The target is a helix-turn-helix domain-containing protein from Rhodococcus.

Target sequence: MSTSNQTELNPVNVALGKSAQSAIALTSIPFDEICAAVNLSTEAMHRRLSGRIPFLCVEVVQLANFLNMPVSDLLADSFDAAVTS

Starting antibody Fv, with heavy (HC) and light (LC) chains each numbered sequentially: VH: EVQLQESGPSLVKPSQTLSLTCSVTGDSVTKLYLSWIRKFPGNKLEYMGYINPSGTTNYHPSLKSRISITRDTSKNQHYLQLSSVTTEDTATYYCANFAGEYWGEGTLVTVSA VL: DIVLTQSPATLSVTPGDSVSLSCRASQSVLFHLHWYQQKSHESPRLLIKYASYRASGIPSRFSGSGSGTDFTLSINSVETEDFGMYFCQQTLSFPYTFGGGTKLEIK

Backbone model:
């Protein structure tokens, strides 16, 4: 489904965005360096962090690799949100 | 536990170069985002710049022509050099990691003729 | 440069009071706002990172809230060791900037 300007947020995308925000908050890395590693502008990254736009699979992998953490740790709450819904 | 300690002269004459050392223990300078921050008289804080784990730097635009942040990985130290100082550079200088979790004790540098 | 305006400049309270300190940004910093405490003759101490995450070792009486341009540091039941200066900092856009500070003092 094509995303409108006033989209209701998908809970799976919101859960992934919250997991990514928490992972970023635990780091000691400047935000603009994180965004550059994933090839996103700061605005584009924030749209993903809020759950307005889903992360691409490659972006999740790049983020996890740059943050030196398993992809599964980023996705855990998204899997839980998908399963329990 | 990461610990940071500044060292260097407390008095510098105008037009000279201010040079400070930050000694790092508890982790390698190659794993940290290390910054210099200064506090002016009157409690104004200024973020001067940082050096990332790969050795790439990012400097406050107003200081870019005068500042150099470098490191020595064998000594586990990073350094601030600020050239052409004036009395307006009088401040307490701190080294810290980017996230602000670890700070040195700070060192007051006075620029005076 | 993003200007952070802290209010009030001075806040006089009795230990046991609950207080809120304000930081307002000249443009949105989203959630990239951090709070520091600095007592006389000490280095700054990180309290809250990314608007709402308490730093390691910070008592639960400290909490942060807000996003965008308006941020609040709350101290529930102020203790005597809490008196000192409080600064906000943004790290969304370089140069990173600090607020002018709020002095928390005993009434």
């Amino acid at each position: 489904m094509s995303t409108s300007n006033q989209t209701e947020l998908n809970p799976v995308n919101v859960a992934l965005g919250k997991s990514a925000q928490s992972a970023i908050a635990l780091t000691s890395i400047p935000f603009d360096e994180i965004c550059a590693a994933v090839n996103l502008s700061t605005e584009a990254m924030h749209r993903r962090l809020s759950g307005r736009i889903p992360f691409l699979c490659v972006e999740v992998v790049q983020l996890a690799n740059f943050l030196n953490m398993p992809v599964s740790d980023l996705l855990a709450d998204s899997f839980d949100a998908a399963v329990t819904s | 536990e990461v610990q940071l300690q500044e060292s260097g002269p407390s008095l510098v004459k105008p037009s000279q170069t201010l040079s400070l050392t930050c000694s790092v223990t508890g982790d390698s300078v190659t794993k940290l985002y290390l910054s210099w921050i200064r506090k002016f008289p009157g409690n104004k804080l200024e973020y001067m710049g940082y050096i990332n784990p790969s050795g790439t730097t990012n400097y406050h635009p107003s200081l870019k022509s005068r500042i150099s942040i470098t490191r020595d990985t064998s000594k586990n130290q990073h350094y601030l050099q600020l050239s052409s100082v004036t009395t307006e550079d009088t401040a307490t200088y701190y080294c810290a990691n980017f996230a602000g979790e670890y700070w040195g004790e700070g060192t007051l540098v006075t620029v005076s003729a | 440069d993003i200007v952070l305006t802290q209010s009030p400049a001075t806040l006089s309270v009795t230990p046991g009071d609950s207080v809120s300190l304000s930081c307002r940004a000249s443009q949105s910093v989203l959630f990239h706002l951090h709070w520091y405490q600095q007592k006389s003759h000490e280095s700054p101490r990180l309290l809250i990172k990314y608007a709402s995450y308490r730093a390691s070792g910070i008592p639960s009486r400290f909490s942060g809230s807000g996003s965008g341009t308006d941020f609040t540091l709350s101290i529930n039941s102020v203790e005597t060791e809490d008196f000192g200066m409080y600064f906000c900092q943004q790290t969304l856009s370089f140069p990173y900037t600090f607020g002018g500070g709020t002095k928390l003092e005993i009434k």

All structures and changes in binding here come from computation, not from experiment.

## Mutant 1

What happens when the starting design takes HC N58->K, HC A99->S and LC Y53->L? The mutant is expected to be a stronger binder, and it becomes the parent, the best design so far.

In CDR-H2, N58 only grazes target D32, whereas the longer, positive lysine forms a salt bridge with it. In CDR-H3, serine keeps alanine's contact with target loop residue S28 and adds a hydrogen bond. These gains probably outweigh the losses: leucine in CDR-L2 gives up a hydrogen bond to target S22 and most contact with A25, and LC H32 loses its bond to target H46.

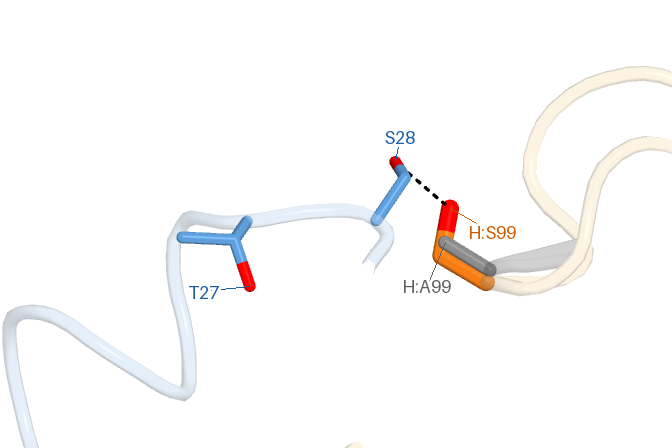
HC A99->S beside target T27 and S28, with the old side chain gray, the new one orange and the target's residues blue. These views use one predicted model apiece and draw its polar contacts as dashes; some don't hold up in repeat predictions, and the text doesn't count them.

## Mutant 2

How does the new parent respond to HC F98->I and LC T91->R? A weaker binder is expected, so the parent stays.

The F98 ring in CDR-H3 lies across target S28, I29 and P30, and the smaller isoleucine misses I29. Arginine in CDR-L3, like threonine, hardly reaches target F31. Hydrogen bonds from HC N52 to target E33 and LC Y96 to target D32 also disappear.

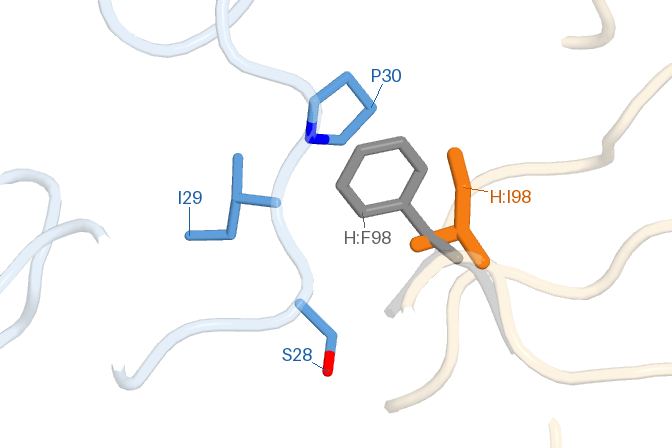
HC F98->I with target S28, I29 and P30.

## Mutant 3

What about HC Y33->N together with LC L92->I? This pair is also expected to make a weaker binder and is dropped.

Y33, in CDR-H1, does two jobs: its ring rests against target I29 and P30, and its hydroxyl bonds to target E33. Asparagine is polar but short, and only skims the surface. Isoleucine in CDR-L3 preserves the contact with target F31, making the lost tyrosine the likelier cause.

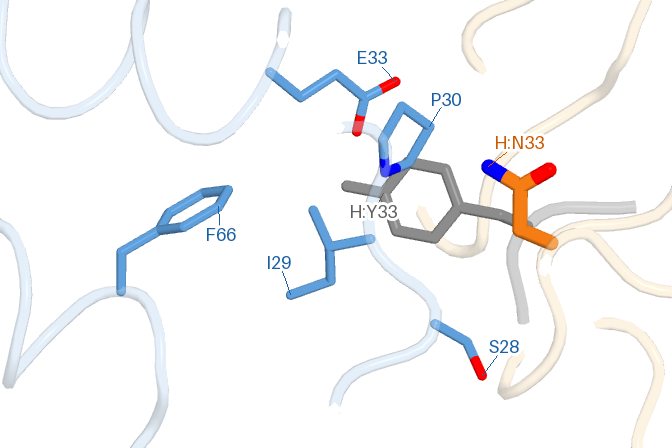
HC Y33->N near target S28, I29, P30 and E33.

## Mutant 4

Where do HC Y33->L and the framework swap LC K49->Y lead? They give what is expected to be a much weaker binder, and neither is kept.

Leucine retains target P30, but loses I29 and has no hydroxyl for E33. HC S99 also comes away from target S28, while LC position 49 remains marginal to target A25. Hydrophobic bulk alone seems a poor substitute for Y33.

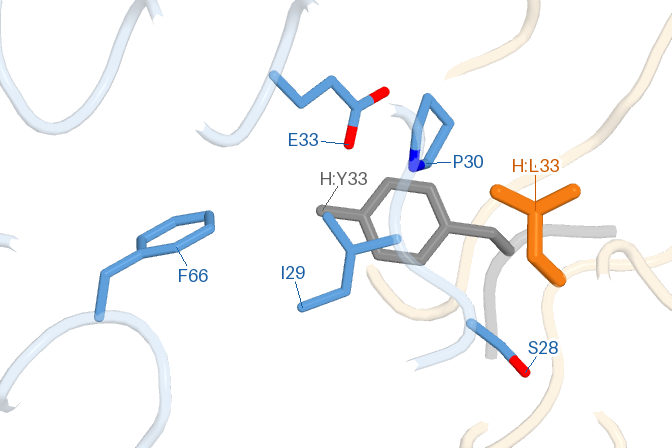
HC Y33->L facing target I29, P30 and E33.

## Mutant 5

Suppose both chains change at position 50, with HC Y50->H and LC Y50->F? The result is expected to be a weaker binder than the parent, which stands.

HC Y50, in CDR-H2, lies against target P30 and E33 and hydrogen-bonds to the latter. The shorter histidine scarcely reaches either. In CDR-L2, phenylalanine still covers target A25, so the loss probably comes from the HC side.

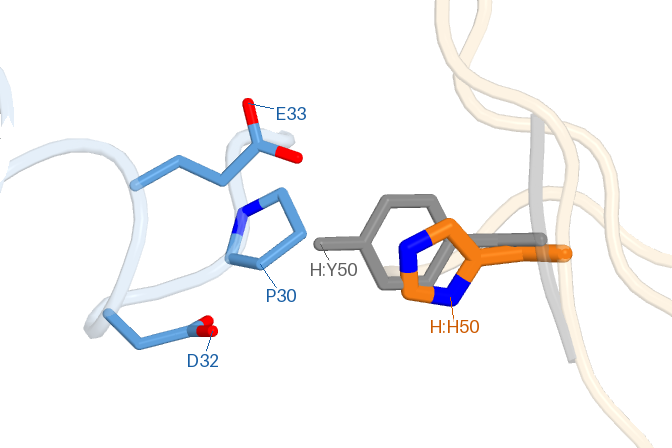
HC Y50->H alongside target P30, D32 and E33.

## Mutant 6

What follows from HC N52->S, HC F98->Y and LC L53->Y? Together they are expected to yield a weaker binder, and the parent is unchanged.

Serine in CDR-H2 loses asparagine's hydrogen bond to target E33, while Y98 keeps phenylalanine's loop contacts. LC Y53 regains target S22 and A25, and LC H32 bonds to target H46 again, but LC L92 leaves target F31 and LC Y96 releases target D32. These mixed changes single out no cause.

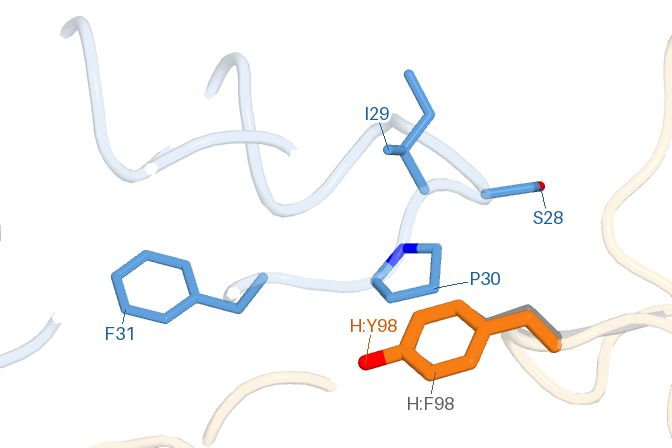
HC F98->Y by target S28, I29, P30 and F31.

## Mutant 7

How do HC Y33->M, HC S99->I and LC L92->W fare? The mutant is expected to be a far weaker binder and is set aside.

It has no reliable modelled pose, so only the old contacts can guide us. Methionine and isoleucine remove the hydroxyls that bond to target E33 and S28, and tryptophan may crowd target F31.

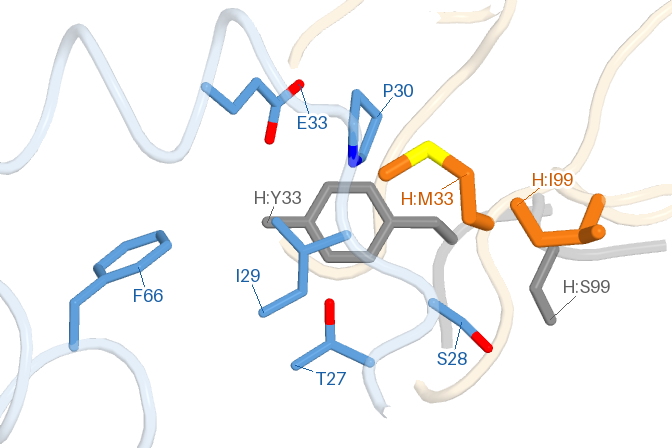
HC Y33->M and HC S99->I around target S28, I29, P30 and E33.

## Mutant 8

What do LC H32->F in CDR-L1 and LC Y96->E in CDR-L3 do? A much weaker binder is expected, and the parent remains.

Phenylalanine extends histidine's contact with target F31 to I24 and L49, a seemingly good hydrophobic match. Glutamate, however, loses tyrosine's hydrogen bond to target D32 and finds no steady partner. Repulsion from that acidic residue is plausible, though the swaps cannot be judged separately.

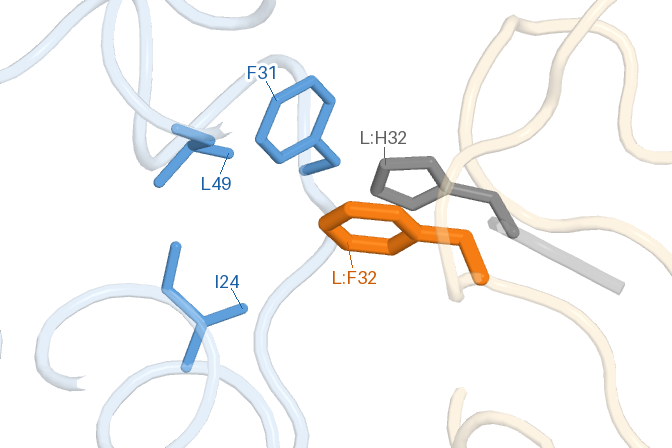
LC H32->F among target I24, F31 and L49.

## Mutant 9

What if HC Y50->H is paired with HC F98->Y? This combination is expected to be a weaker binder, so it goes no further.

Y98 again preserves the contacts with target S28, I29 and P30. H50 loses target E33 and only brushes P30, and LC Y96 no longer bonds to target D32. As in mutant 5, histidine appears too short to replace tyrosine.

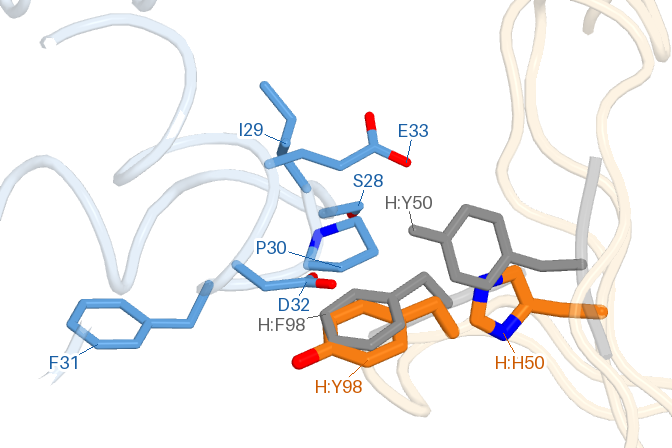
HC F98->Y and HC Y50->H along the target stretch from S28 to E33.

## Mutant 10

What comes of LC L30->R, LC H32->E and LC Y96->W? The three are expected to produce a far weaker binder and are discarded.

In the parent, L30 in CDR-L1 meets target H46, H32 meets target F31, and Y96 bonds to target D32. The mutant cannot be placed with confidence. A charge against the F31 ring could be costly, as could losing the Y96 hydroxyl.

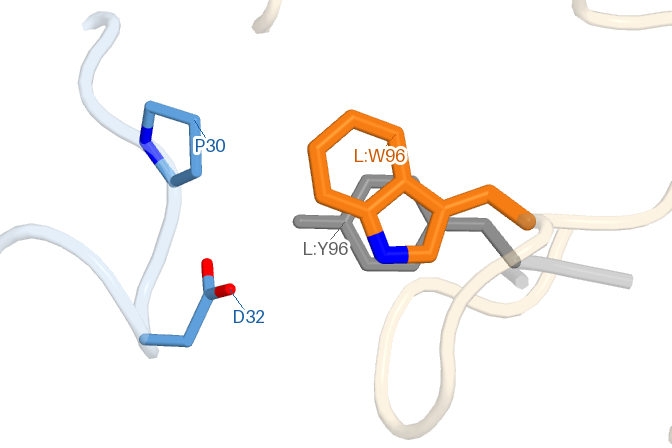
LC Y96->W near target P30 and D32.

## Mutant 11

How does HC Y33->S behave alongside LC L53->Y? Here too a much weaker binder is expected, leaving the parent in place.

No dependable pose emerges. LC Y53 fits the interface in the starting design and mutant 6, which points toward serine. It has a hydroxyl, but presumably lacks the reach for target E33 and the surface to cover I29 and P30.

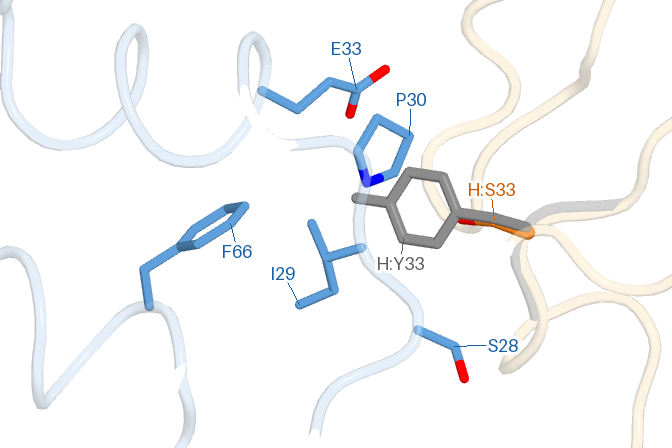
HC Y33->S, laid onto the parent's pose, with target I29, P30 and E33.

## Mutant 12

And if HC Y33->S comes with HC F98->L? The mutant is expected to be a far weaker binder and is not carried forward.

Its placement is uncertain. The swaps remove both rings that cover target I29 in the parent, probably leaving the loop with too little to rest against.

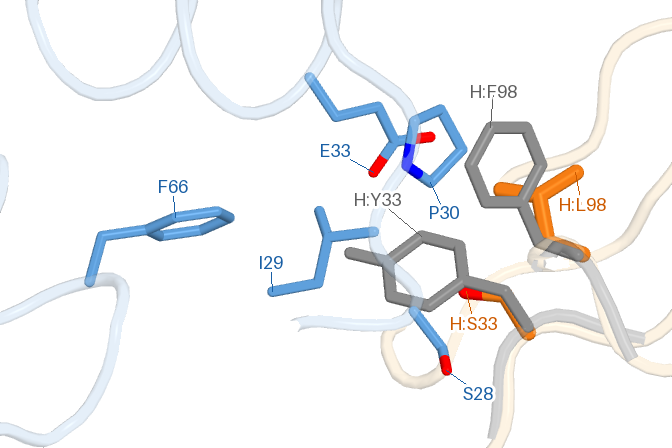
HC Y33->S and HC F98->L, laid onto the parent's pose, beside target S28, I29, P30 and E33.

## Mutant 13

What is the effect of HC Y33->V plus LC Y96->K? Relative to the parent, which stays, it is expected to be a much weaker binder.

Valine cannot supply the hydrogen bond to target E33. Lysine might seem a natural replacement for the tyrosine bonded to target D32, but without a trustworthy pose there is no evidence of a salt bridge.

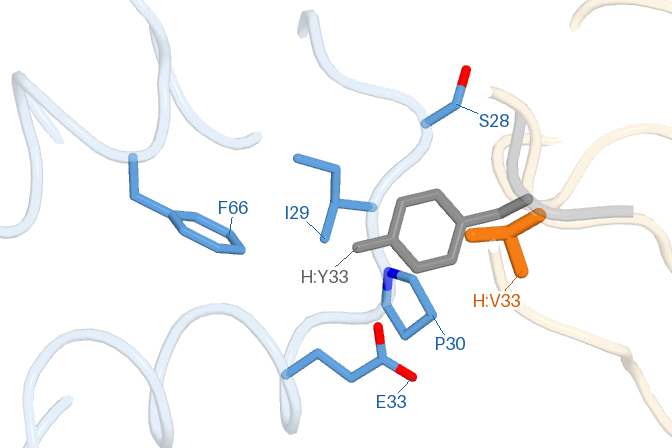
HC Y33->V opposite target I29, P30 and E33.

## Mutant 14

What happens with LC L30->Y and LC L53->F? This mutant is expected to be a stronger binder and becomes the new parent.

Tyrosine keeps leucine's contact with target H46, now offering a ring to a ring. Phenylalanine settles against target S22 and A25, where leucine only grazed A25, and LC H32 recovers its bond to target H46. Better coverage of these helices may outweigh the lost hydrogen bonds from HC N52 to target E33 and LC Y96 to target D32. Neither swap can be credited alone.

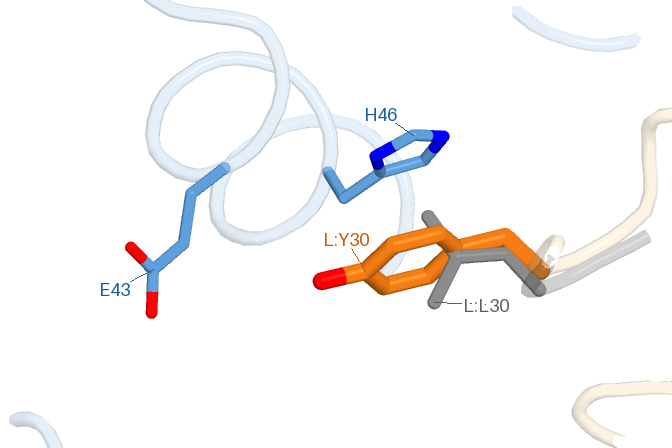
LC L30->Y next to target E43 and H46.

## Mutant 15

How does this parent take HC K58->Y and LC Y30->R? A far weaker binder is expected, so both swaps are rejected.

Arginine forms a salt bridge with target E43 and hydrogen-bonds to H46, and HC N52 and HC E101 gain bonds too. But Y58 gives up the salt bridge to target D32, HC F98 loses target S28, and LC L92 loses target F31. The new polar contacts apparently fail to compensate.

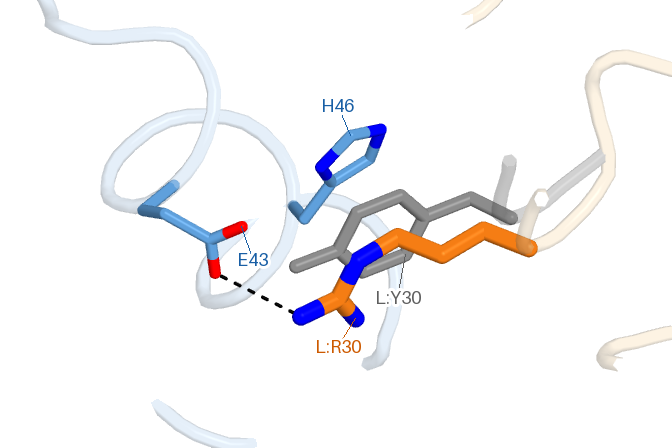
LC Y30->R with target E43 and H46.

## Mutant 16

What do HC F98->K and LC K49->W bring? The pair is expected to make a much weaker binder, and the parent holds.

The model finds no convincing pose. Lysine trades the ring over target S28, I29 and P30 for a charge that likely suits this patch poorly. Tryptophan adds bulk where LC K49 only skirted target A25 and L26.

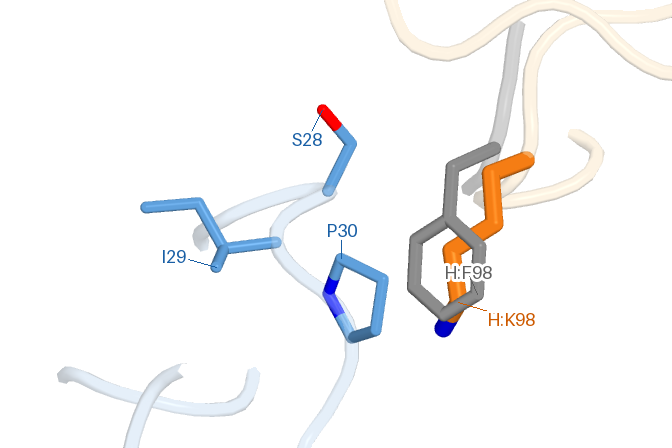
HC F98->K by target S28, I29 and P30.

## What the target wants

Mutant 14 is the best design overall, differing from the start by HC N58->K, HC A99->S, LC L30->Y and LC Y53->F. It is expected to be a far stronger binder than the start, though its modelled interface is only moderately confident.

Final sequence: VH: EVQLQESGPSLVKPSQTLSLTCSVTGDSVTKLYLSWIRKFPGNKLEYMGYINPSGTTKYHPSLKSRISITRDTSKNQHYLQLSSVTTEDTATYYCANFSGEYWGEGTLVTVSA VL: DIVLTQSPATLSVTPGDSVSLSCRASQSVYFHLHWYQQKSHESPRLLIKYASFRASGIPSRFSGSGSGTDFTLSINSVETEDFGMYFCQQTLSFPYTFGGGTKLEIK

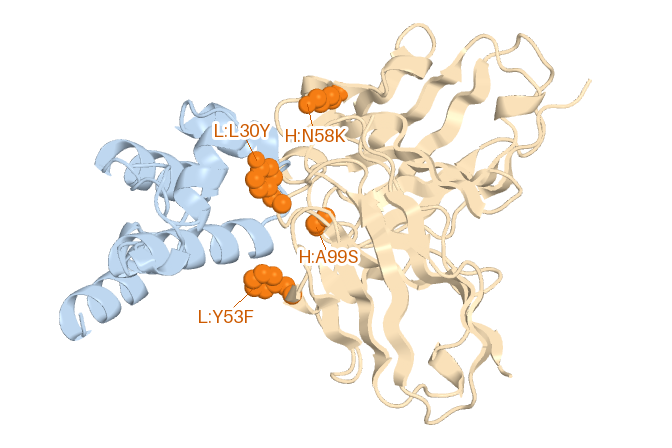
The final complex, with the target pale blue, the binder pale orange and side chains that differ from the start as orange spheres.

The predictions favor aromatic rings over the target's S28–P30 loop: phenylalanine at HC 98, and tyrosines at HC 33 and 50, whose hydroxyls also reach target E33. They favor a small hydrogen-bonding serine at HC 99 for target S28, and a positive lysine at HC 58 for target D32.

Along the target's helices, they favor LC Y30 against H46, LC Y50 and F53 over A25, and LC H32 and L92 against target F31. LC F31, never varied, covers target Q21, H46 and L49.

Because swaps always came in groups, these preferences are inferences. The predictions argue most consistently against replacing HC Y33 or F98, and also against shortening HC Y50, removing the HC K58 charge, or putting charges at LC 32 or 96.